The target is a bacterial four helix bundle protein: MFVRLVYKFEKLEVWKLALDYLERVYEYSGALPEDEKFNLVSQWRRAATSVCLNIAEGSSGGSDKVQRRFLGIALRSLIETVAILKIVEKRKMLPADRLNEMYRDSQTLAKKLYAFKTYLENKDGSFREPEAEYDSNWLIDWHDESE

The starting design is a 70-residue minibinder: GKLILSDDPDEAEDEAKVILHRLPKIDGDAEILEKAKEIIEQIIADPKLSDDTKEDAALLYGIVAIEQSQ

A model of the two together, with the target as the first chain:
Amino acid sequence: MFVRLVYKFEKLEVWKLALDYLERVYEYSGALPEDEKFNLVSQWRRAATSVCLNIAEGSSGGSDKVQRRFLGIALRSLIETVAILKIVEKRKMLPADRLNEMYRDSQTLAKKLYAFKTYLENKDGSFREPEAEYDSNWLIDWHDESE
Amino acid sequence: GKLILSDDPDEAEDEAKVILHRLPKIDGDAEILEKAKEIIEQIIADPKLSDDTKEDAALLYGIVAIEQSQ
């Protein structure tokens, strides 16, 4: 019997969260009407699986730039799962407590994926964050500008 | 919100990148989130900015839209 090696992506928080999210998608999509089996169920599971697979692929690519690209693809797939949640909600195919759980989990995962992507931008020198409060406050007028 | 970027494309690119790194850290109510979307839209529309920056802006737009649905 050989000891199984642990891949680098298996240690990532975003991988663990994405895998838990995918498990929830499988569980809740199983409650959708039978006539959605080859429609919403299939599309929802495909999109959620794509999140996981792109996180894993990015981790194995060898460069931070490649990893950033795959994290972008994972984020787009996650947004697709939210669009499917909106359709499921509109058609009243799942109860509100399950929908709200999925929305919360998608928010958490989306923010962590984006944060990881921006972290890699800093790390590889594509972007250097300036000192806090140096010049970002004047780049955006947060007041309501009607004229 | 109104986006104010340098007329120089290289400086505008750096400024937009700062904004895209800092916007996700802003914790806000529905009004703040709507203003964030307005800023992101202006980044997407600015002809001085690179396609890579606009792709990041589009991703962030989606993230903000997820947050608003709660």

All structures here are models, so every effect on binding is a prediction rather than a measurement.

## Design 1: Swaps in two helices

Problem: What happens when the binder takes K17Y and L20Y in helix 1, plus L60I and I66M in helix 3?

Solution: Predicted affinity decreases, and the starting sequence remains the parent. Before the swaps, binder Lys17 rests on target Phe127, Leu20 and Leu60 meet target Tyr114, and Ile66 lies against target Val82 and Gln107. The variant has no reliable bound model, so the loss cannot be traced to any one swap.

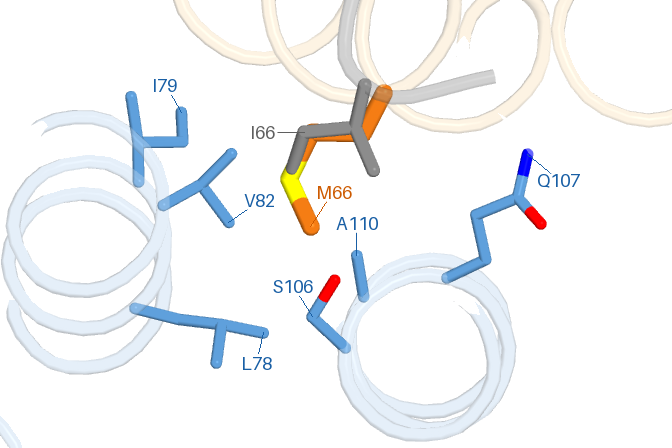
I66M overlaid on the parent's pose near target Val82 and Gln107, with the old side chain gray, the new one orange and target residues blue. Here and below, any dashes link polar atoms that lie close in one sampled model; the description keeps to bonds found in a majority of the models.

## Design 2: Serine at 60

Problem: How does L60S, in the binder's helix 3, fare alone?

Solution: It ranks worse and is dropped. Leu60 sits against the ring of target Tyr114, a surface that small, polar serine probably covers poorly. The variant's placement is too uncertain to confirm this.

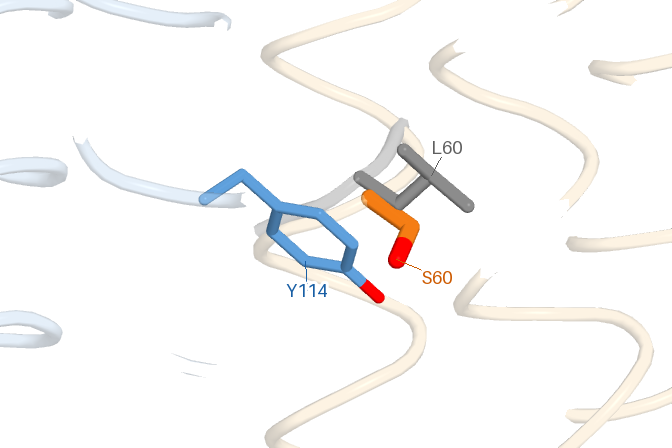
L60S overlaid on the parent's pose beside target Tyr114.

## Design 3: Valine at 4

Problem: What does I4V do in the binder's N-terminal loop?

Solution: It is predicted to be neutral, and the parent stays. Isoleucine and valine both hydrogen bond to target Leu139 backbone to backbone, a contact that a slightly shorter side chain need not disturb.

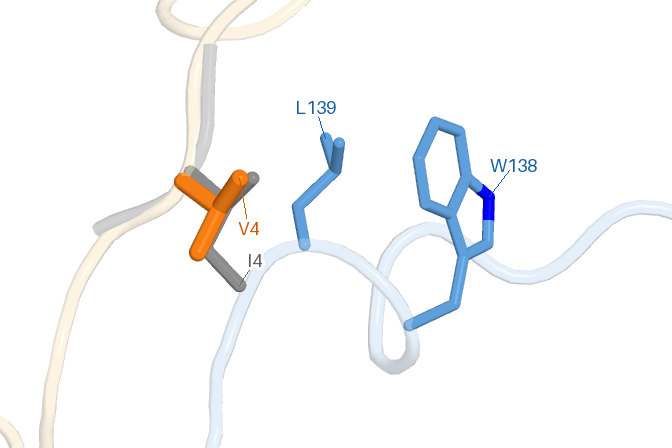
I4V with target Trp138 and Leu139.

## Design 4: Acids and rings

Problem: What follows from combining E15D and K25D in helix 1, D56Y in helix 3 and Q70H at the binder's C-terminus?

Solution: Predicted binding is reduced, so none is kept. In the parent, binder Glu15 touches target Leu139 and Gln70 only grazes the target, while Lys25 and Asp56 form salt bridges with target Glu129 and Lys117. Reversing the charge at 25 and removing it at 56 could both be costly, but no dependable complex emerges to show what matters.

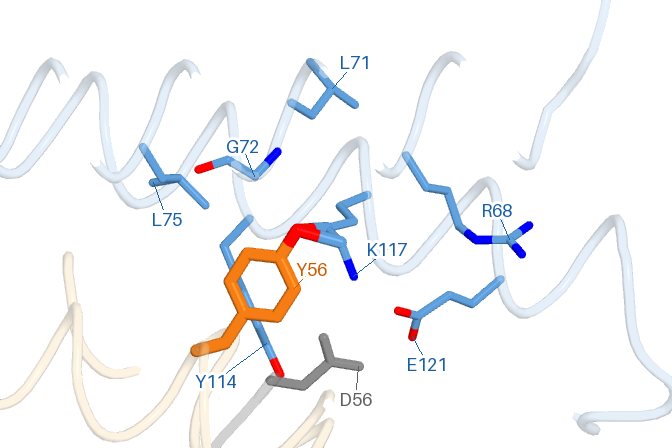
D56Y among target residues including Tyr114, Lys117 and Glu121.

## Design 5: Histidine at 2

Problem: Does K2H, in the binder's N-terminal loop, make a difference?

Solution: Predicted binding is essentially unchanged, and Lys2 stays. Histidine keeps the same main-chain hydrogen bond to the backbone of target Asp141, which may explain why the side chain matters little.

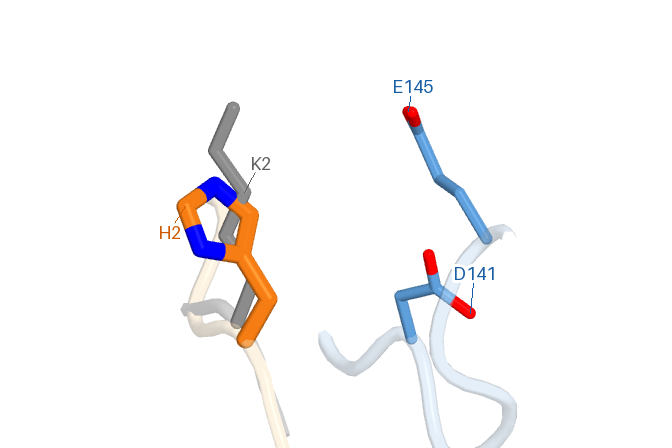
K2H with target Asp141 and Glu145.

## Design 6: Asparagine at 24

Problem: What is the effect of P24N, late in the binder's helix 1?

Solution: Predicted affinity increases, and this becomes the parent sequence. Pro24 simply leans on target Tyr114. Asn24 keeps that contact and adds a hydrogen bond to the backbone of target Lys111, which proline cannot donate. The backbone of binder Ile26 now bonds to Lys111 too.

This polar anchoring plausibly outweighs the losses nearby: the hydrogen bonds from binder Leu20 and His21 to target Tyr114 and Glu121, and the salt bridge from binder Arg22 to target Glu129.

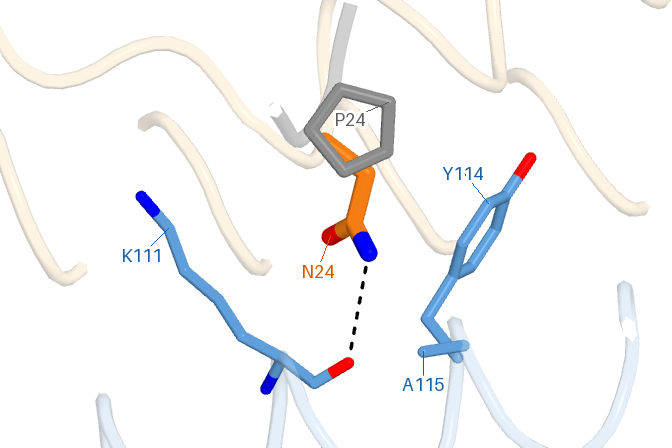
P24N with target Lys111, Tyr114 and Ala115.

## Design 7: Tyrosine at 38

Problem: How does the binder respond to E38Y in helix 2?

Solution: It ranks about level with the parent and is not adopted. Glu38 lies near the like charge of target Asp144. Tyrosine removes that pairing but only brushes target Glu145, suggesting a peripheral position.

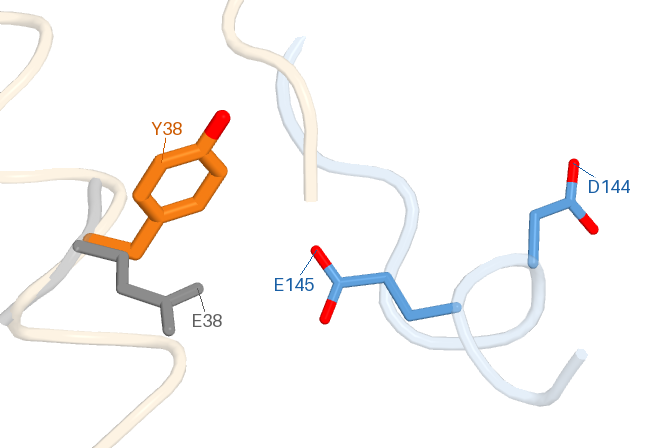
E38Y with target Asp144 and Glu145.

## Design 8: Alanine at 67

Problem: What comes of E67A, near the end of the binder's helix 3?

Solution: Predicted affinity holds steady, and the parent is retained. Glu67 hydrogen bonds to target Gln107 and forms a salt bridge with target Lys111, whereas alanine hardly reaches Gln107. Binder Gln70 picks up a bond to Gln107 and may compensate. Alternatively, the salt bridge may be worth little, as is common for ones exposed to water.

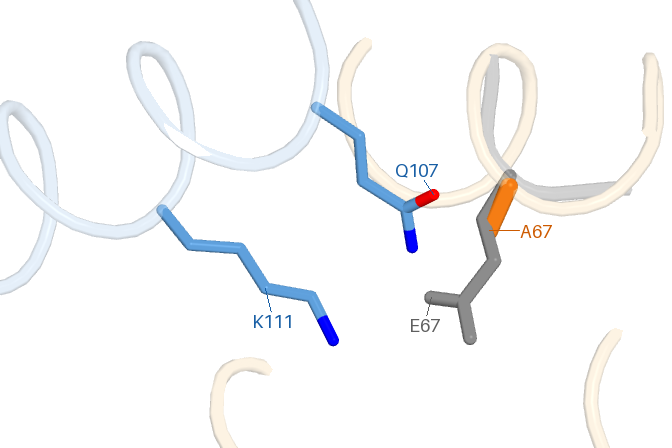
E67A with target Gln107 and Lys111.

## Design 9: Arginine at 21

Problem: What does H21R do in the binder's helix 1?

Solution: Predicted affinity is much higher, making this the new parent sequence. His21 lies against target Thr118, Phe127 and Glu129 and hydrogen bonds to Glu129. Arginine gives up that bond but keeps the packing, adding a salt bridge with target Glu121 and hydrogen bonds to Asn122 and the Thr118 backbone. Binder Asp14 also settles against Phe127.

Arginine's length and positive, hydrogen-donating tip seem well matched to this acidic patch where a target helix meets a loop.

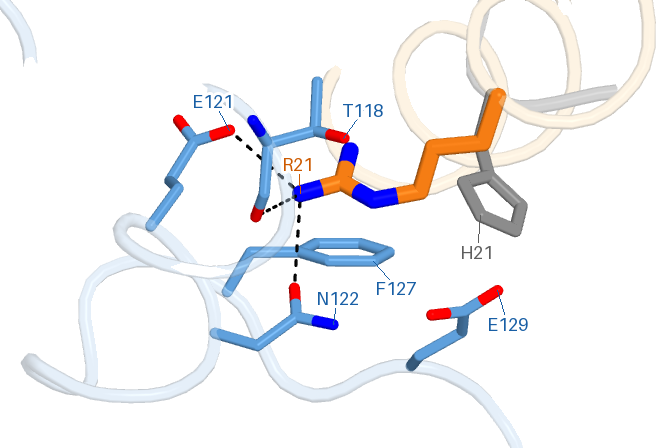
H21R with target Thr118, Glu121, Asn122, Phe127 and Glu129.

## Design 10: Swaps in all three helices

Problem: How do R21E and L23V in helix 1, I39K in helix 2 and D56F in helix 3 fare together in the binder?

Solution: The design ranks far worse and is discarded. R21E brings an acid to target Glu121 and Glu129, and D56F removes the charge that pairs with target Lys117. L23V shortens a side chain resting on target Trp142, while I39K puts a charge where the parent meets target Ile140. Any of these could hurt, and the model cannot place the variant with confidence.

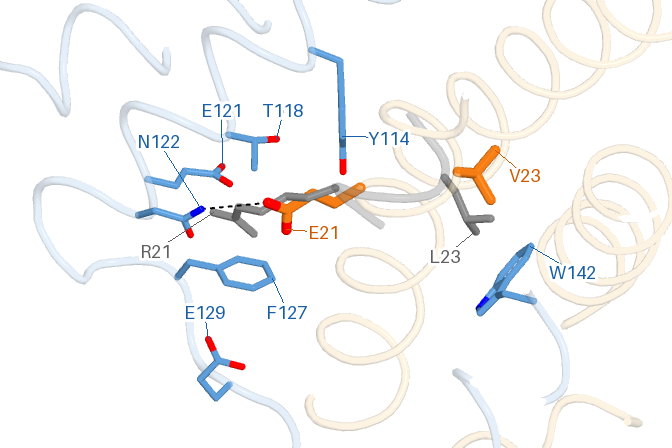
R21E and L23V with target residues including Glu121, Glu129 and Trp142.

## Design 11: Glutamine at 67

Problem: What happens with E67Q in the binder's helix 3?

Solution: The swap is predicted to be neutral, so the parent stands. Glutamine stays against target Gln107, though no longer bonded to it, and replaces the salt bridge to target Lys111 with a hydrogen bond. As with alanine, the negative charge appears dispensable.

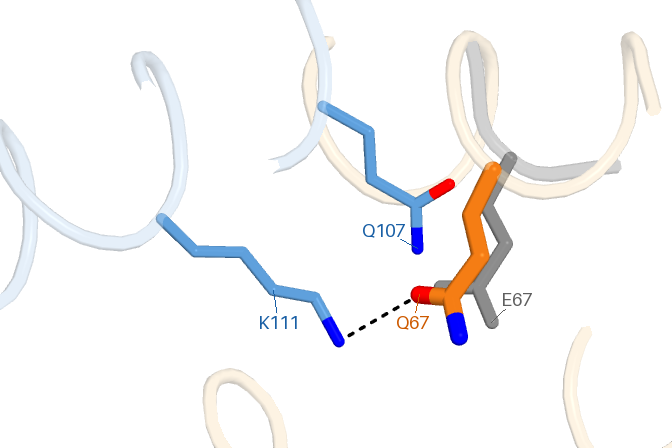
E67Q with target Gln107 and Lys111.

## Design 12: Valine at 24

Problem: What does N24V do in the binder's helix 1?

Solution: Predicted affinity decreases sharply, and Asn24 stays. Valine still touches target Tyr114, but its side chain cannot hydrogen bond to the backbone of target Lys111. Binder Ile26 also loses its bond to Lys111, and Asp56 lets go of Tyr114. Asparagine therefore seems to support a wider network of contacts.

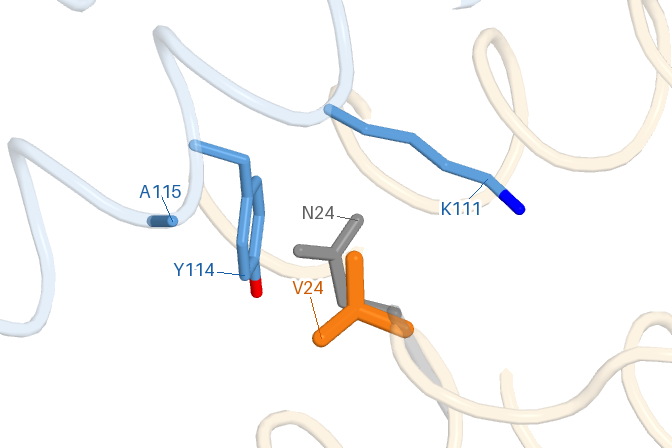
N24V with target Lys111, Tyr114 and Ala115.

## Design 13: Aspartate at 21

Problem: How does R21D, in the binder's helix 1, compare with the parent?

Solution: It is predicted to be strongly deleterious and is set aside. Aspartate still touches target Thr118, but loses arginine's salt bridge, hydrogen bonds and contact with target Phe127. It also places a negative charge near target Glu129. Short reach and repulsion probably both contribute.

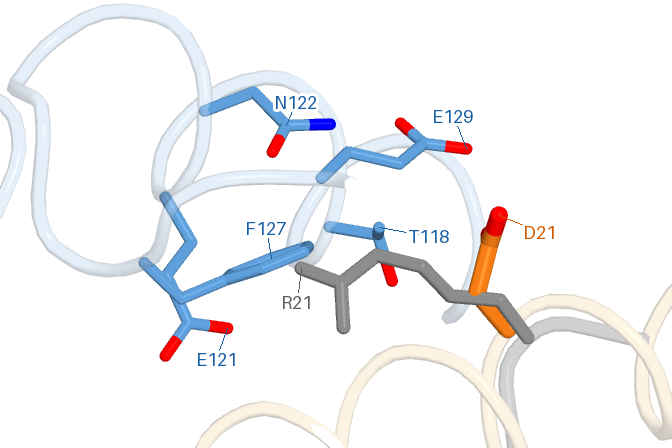
R21D with target Thr118, Glu121, Asn122, Phe127 and Glu129.

## Design 14: Phenylalanine at 24

Problem: What is the effect of N24F in the binder's helix 1?

Solution: Predicted affinity is much lower, so the parent is kept. The ring lies against target Lys111 and Tyr114 and also reaches Ala115. However, the hydrogen bonds from binder positions 24 and 26 to Lys111 disappear, as does the one from Arg21 to the target's Thr118 backbone. Together with proline and valine, this suggests that nonpolar contact cannot replace asparagine's hydrogen bonding.

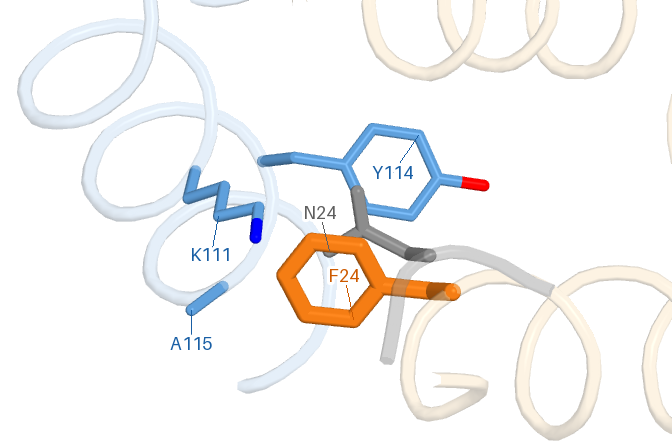
N24F with target Lys111, Tyr114 and Ala115.

## Design 15: Swaps along the chain

Problem: What results from K2I in the binder's first loop, with R21Y, K35Q and D52N in helices 1, 2 and 3?

Solution: Predicted binding is greatly reduced, and none is carried forward. Tyr21 covers target Thr118, Phe127, Glu129 and Pro130 but makes none of arginine's polar bonds. Binder positions 2 and 35 lose their hold on target Asp141 and Trp142, and Asn52 gives up a salt bridge with target Arg68. Losing Arg21 is a likely contributor, given Design 13, but its share cannot be separated here.

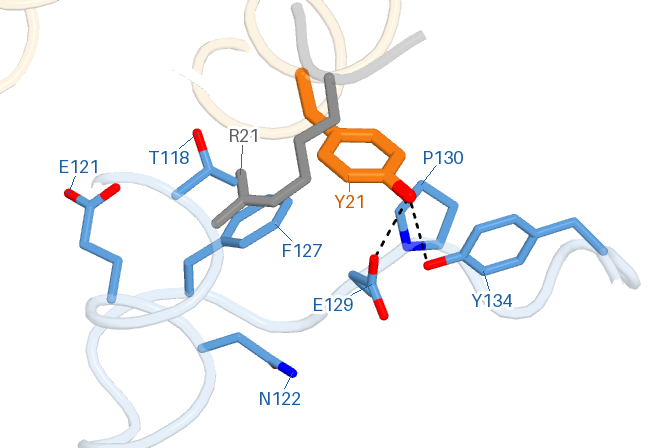
R21Y with target residues including Thr118, Glu121, Phe127 and Pro130.

## Design 16: Positions 36 and 67

Problem: What happens when A36M in the binder's helix 2 accompanies E67Q in helix 3?

Solution: Predicted binding is improved, and both swaps enter the parent sequence. Ala36 scarcely reaches target Trp142, whereas the longer, flexible methionine settles against its ring, as binder Ile26 now does too. Gln67 still touches target Gln107 but drops glutamate's polar bonds. Since E67Q alone is neutral on the same parent, A36M is the likely source of the gain.

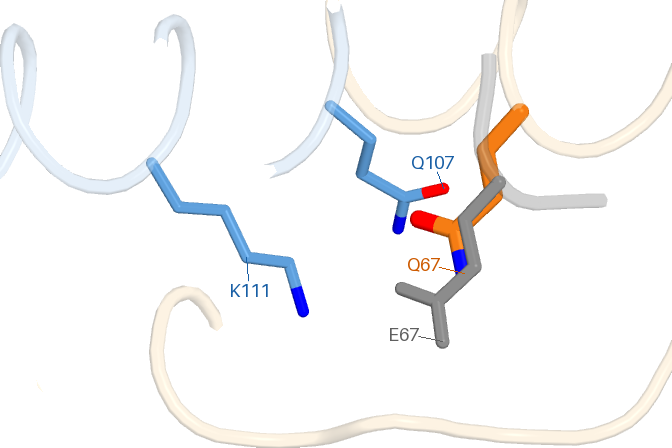
E67Q with target Gln107 and Lys111.

## Design 17: Two loops and two helices

Problem: How does the binder fare with I4N and L49V in its loops, E38S in helix 2 and A65E in helix 3?

Solution: It ranks better, and all four swaps are kept. None of the new residues touches the target consistently, and position 4 loses its backbone bond to target Leu139.

Elsewhere, binder Leu3, Arg22 and Lys35 gain contacts with target Trp142, Asp135 and His143, respectively, while binder Glu15 and Ile19 leave Leu139. The target's C-terminal region may sit differently, but the contacts do not clearly explain the gain or single out a swap.

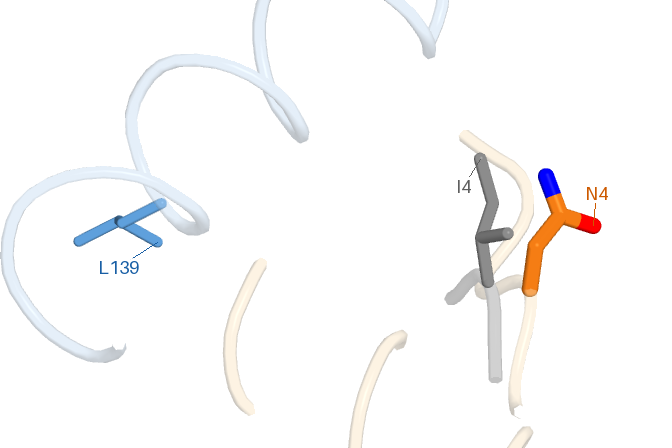
I4N with target Leu139.

## What the predictions favor

Design 17 is the best overall. It carries I4N, H21R, P24N, A36M, E38S, L49V, A65E and E67Q, and ranks far better than the start, with a confidently modeled interface.

Its sequence is: GKLNLSDDPDEAEDEAKVILRRLNKIDGDAEILEKMKSIIEQIIADPKVSDDTKEDAALLYGIVEIQQSQ

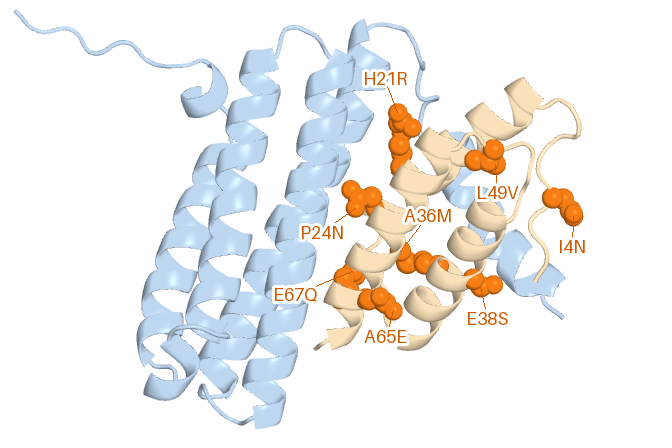
The final complex, with the target pale blue, the binder pale orange and side chains that differ from the start as orange spheres.

The clearest preferences lie in the binder's helix 1. At 21, the predictions favor arginine, long and positive enough to pair with target Glu121 while bonding to Thr118 and Asn122. At 24, they favor asparagine, a compact polar residue that bonds to the target's Lys111 backbone beside Tyr114.

Nonpolar contacts surround these anchors. Binder Leu59, Leu60 and Ile63 cover target Tyr114, although only position 60 is tested alone. Binder Ile19, Leu23 and Ile39 meet target Trp138. Methionine at 36 appears helpful when introduced, but its contact with target Trp142 is not evident in the final model. Binder positions 2, 4, 38 and 67 look more tolerant.

The predictions argue against an acid at 21, a hydrophobic residue at 24 and a small polar one at 60. They also suggest caution with the salt bridges from binder Lys25 and Asp56 to target Glu129 and Lys117: every design that changes either residue ranks worse, though always alongside other swaps.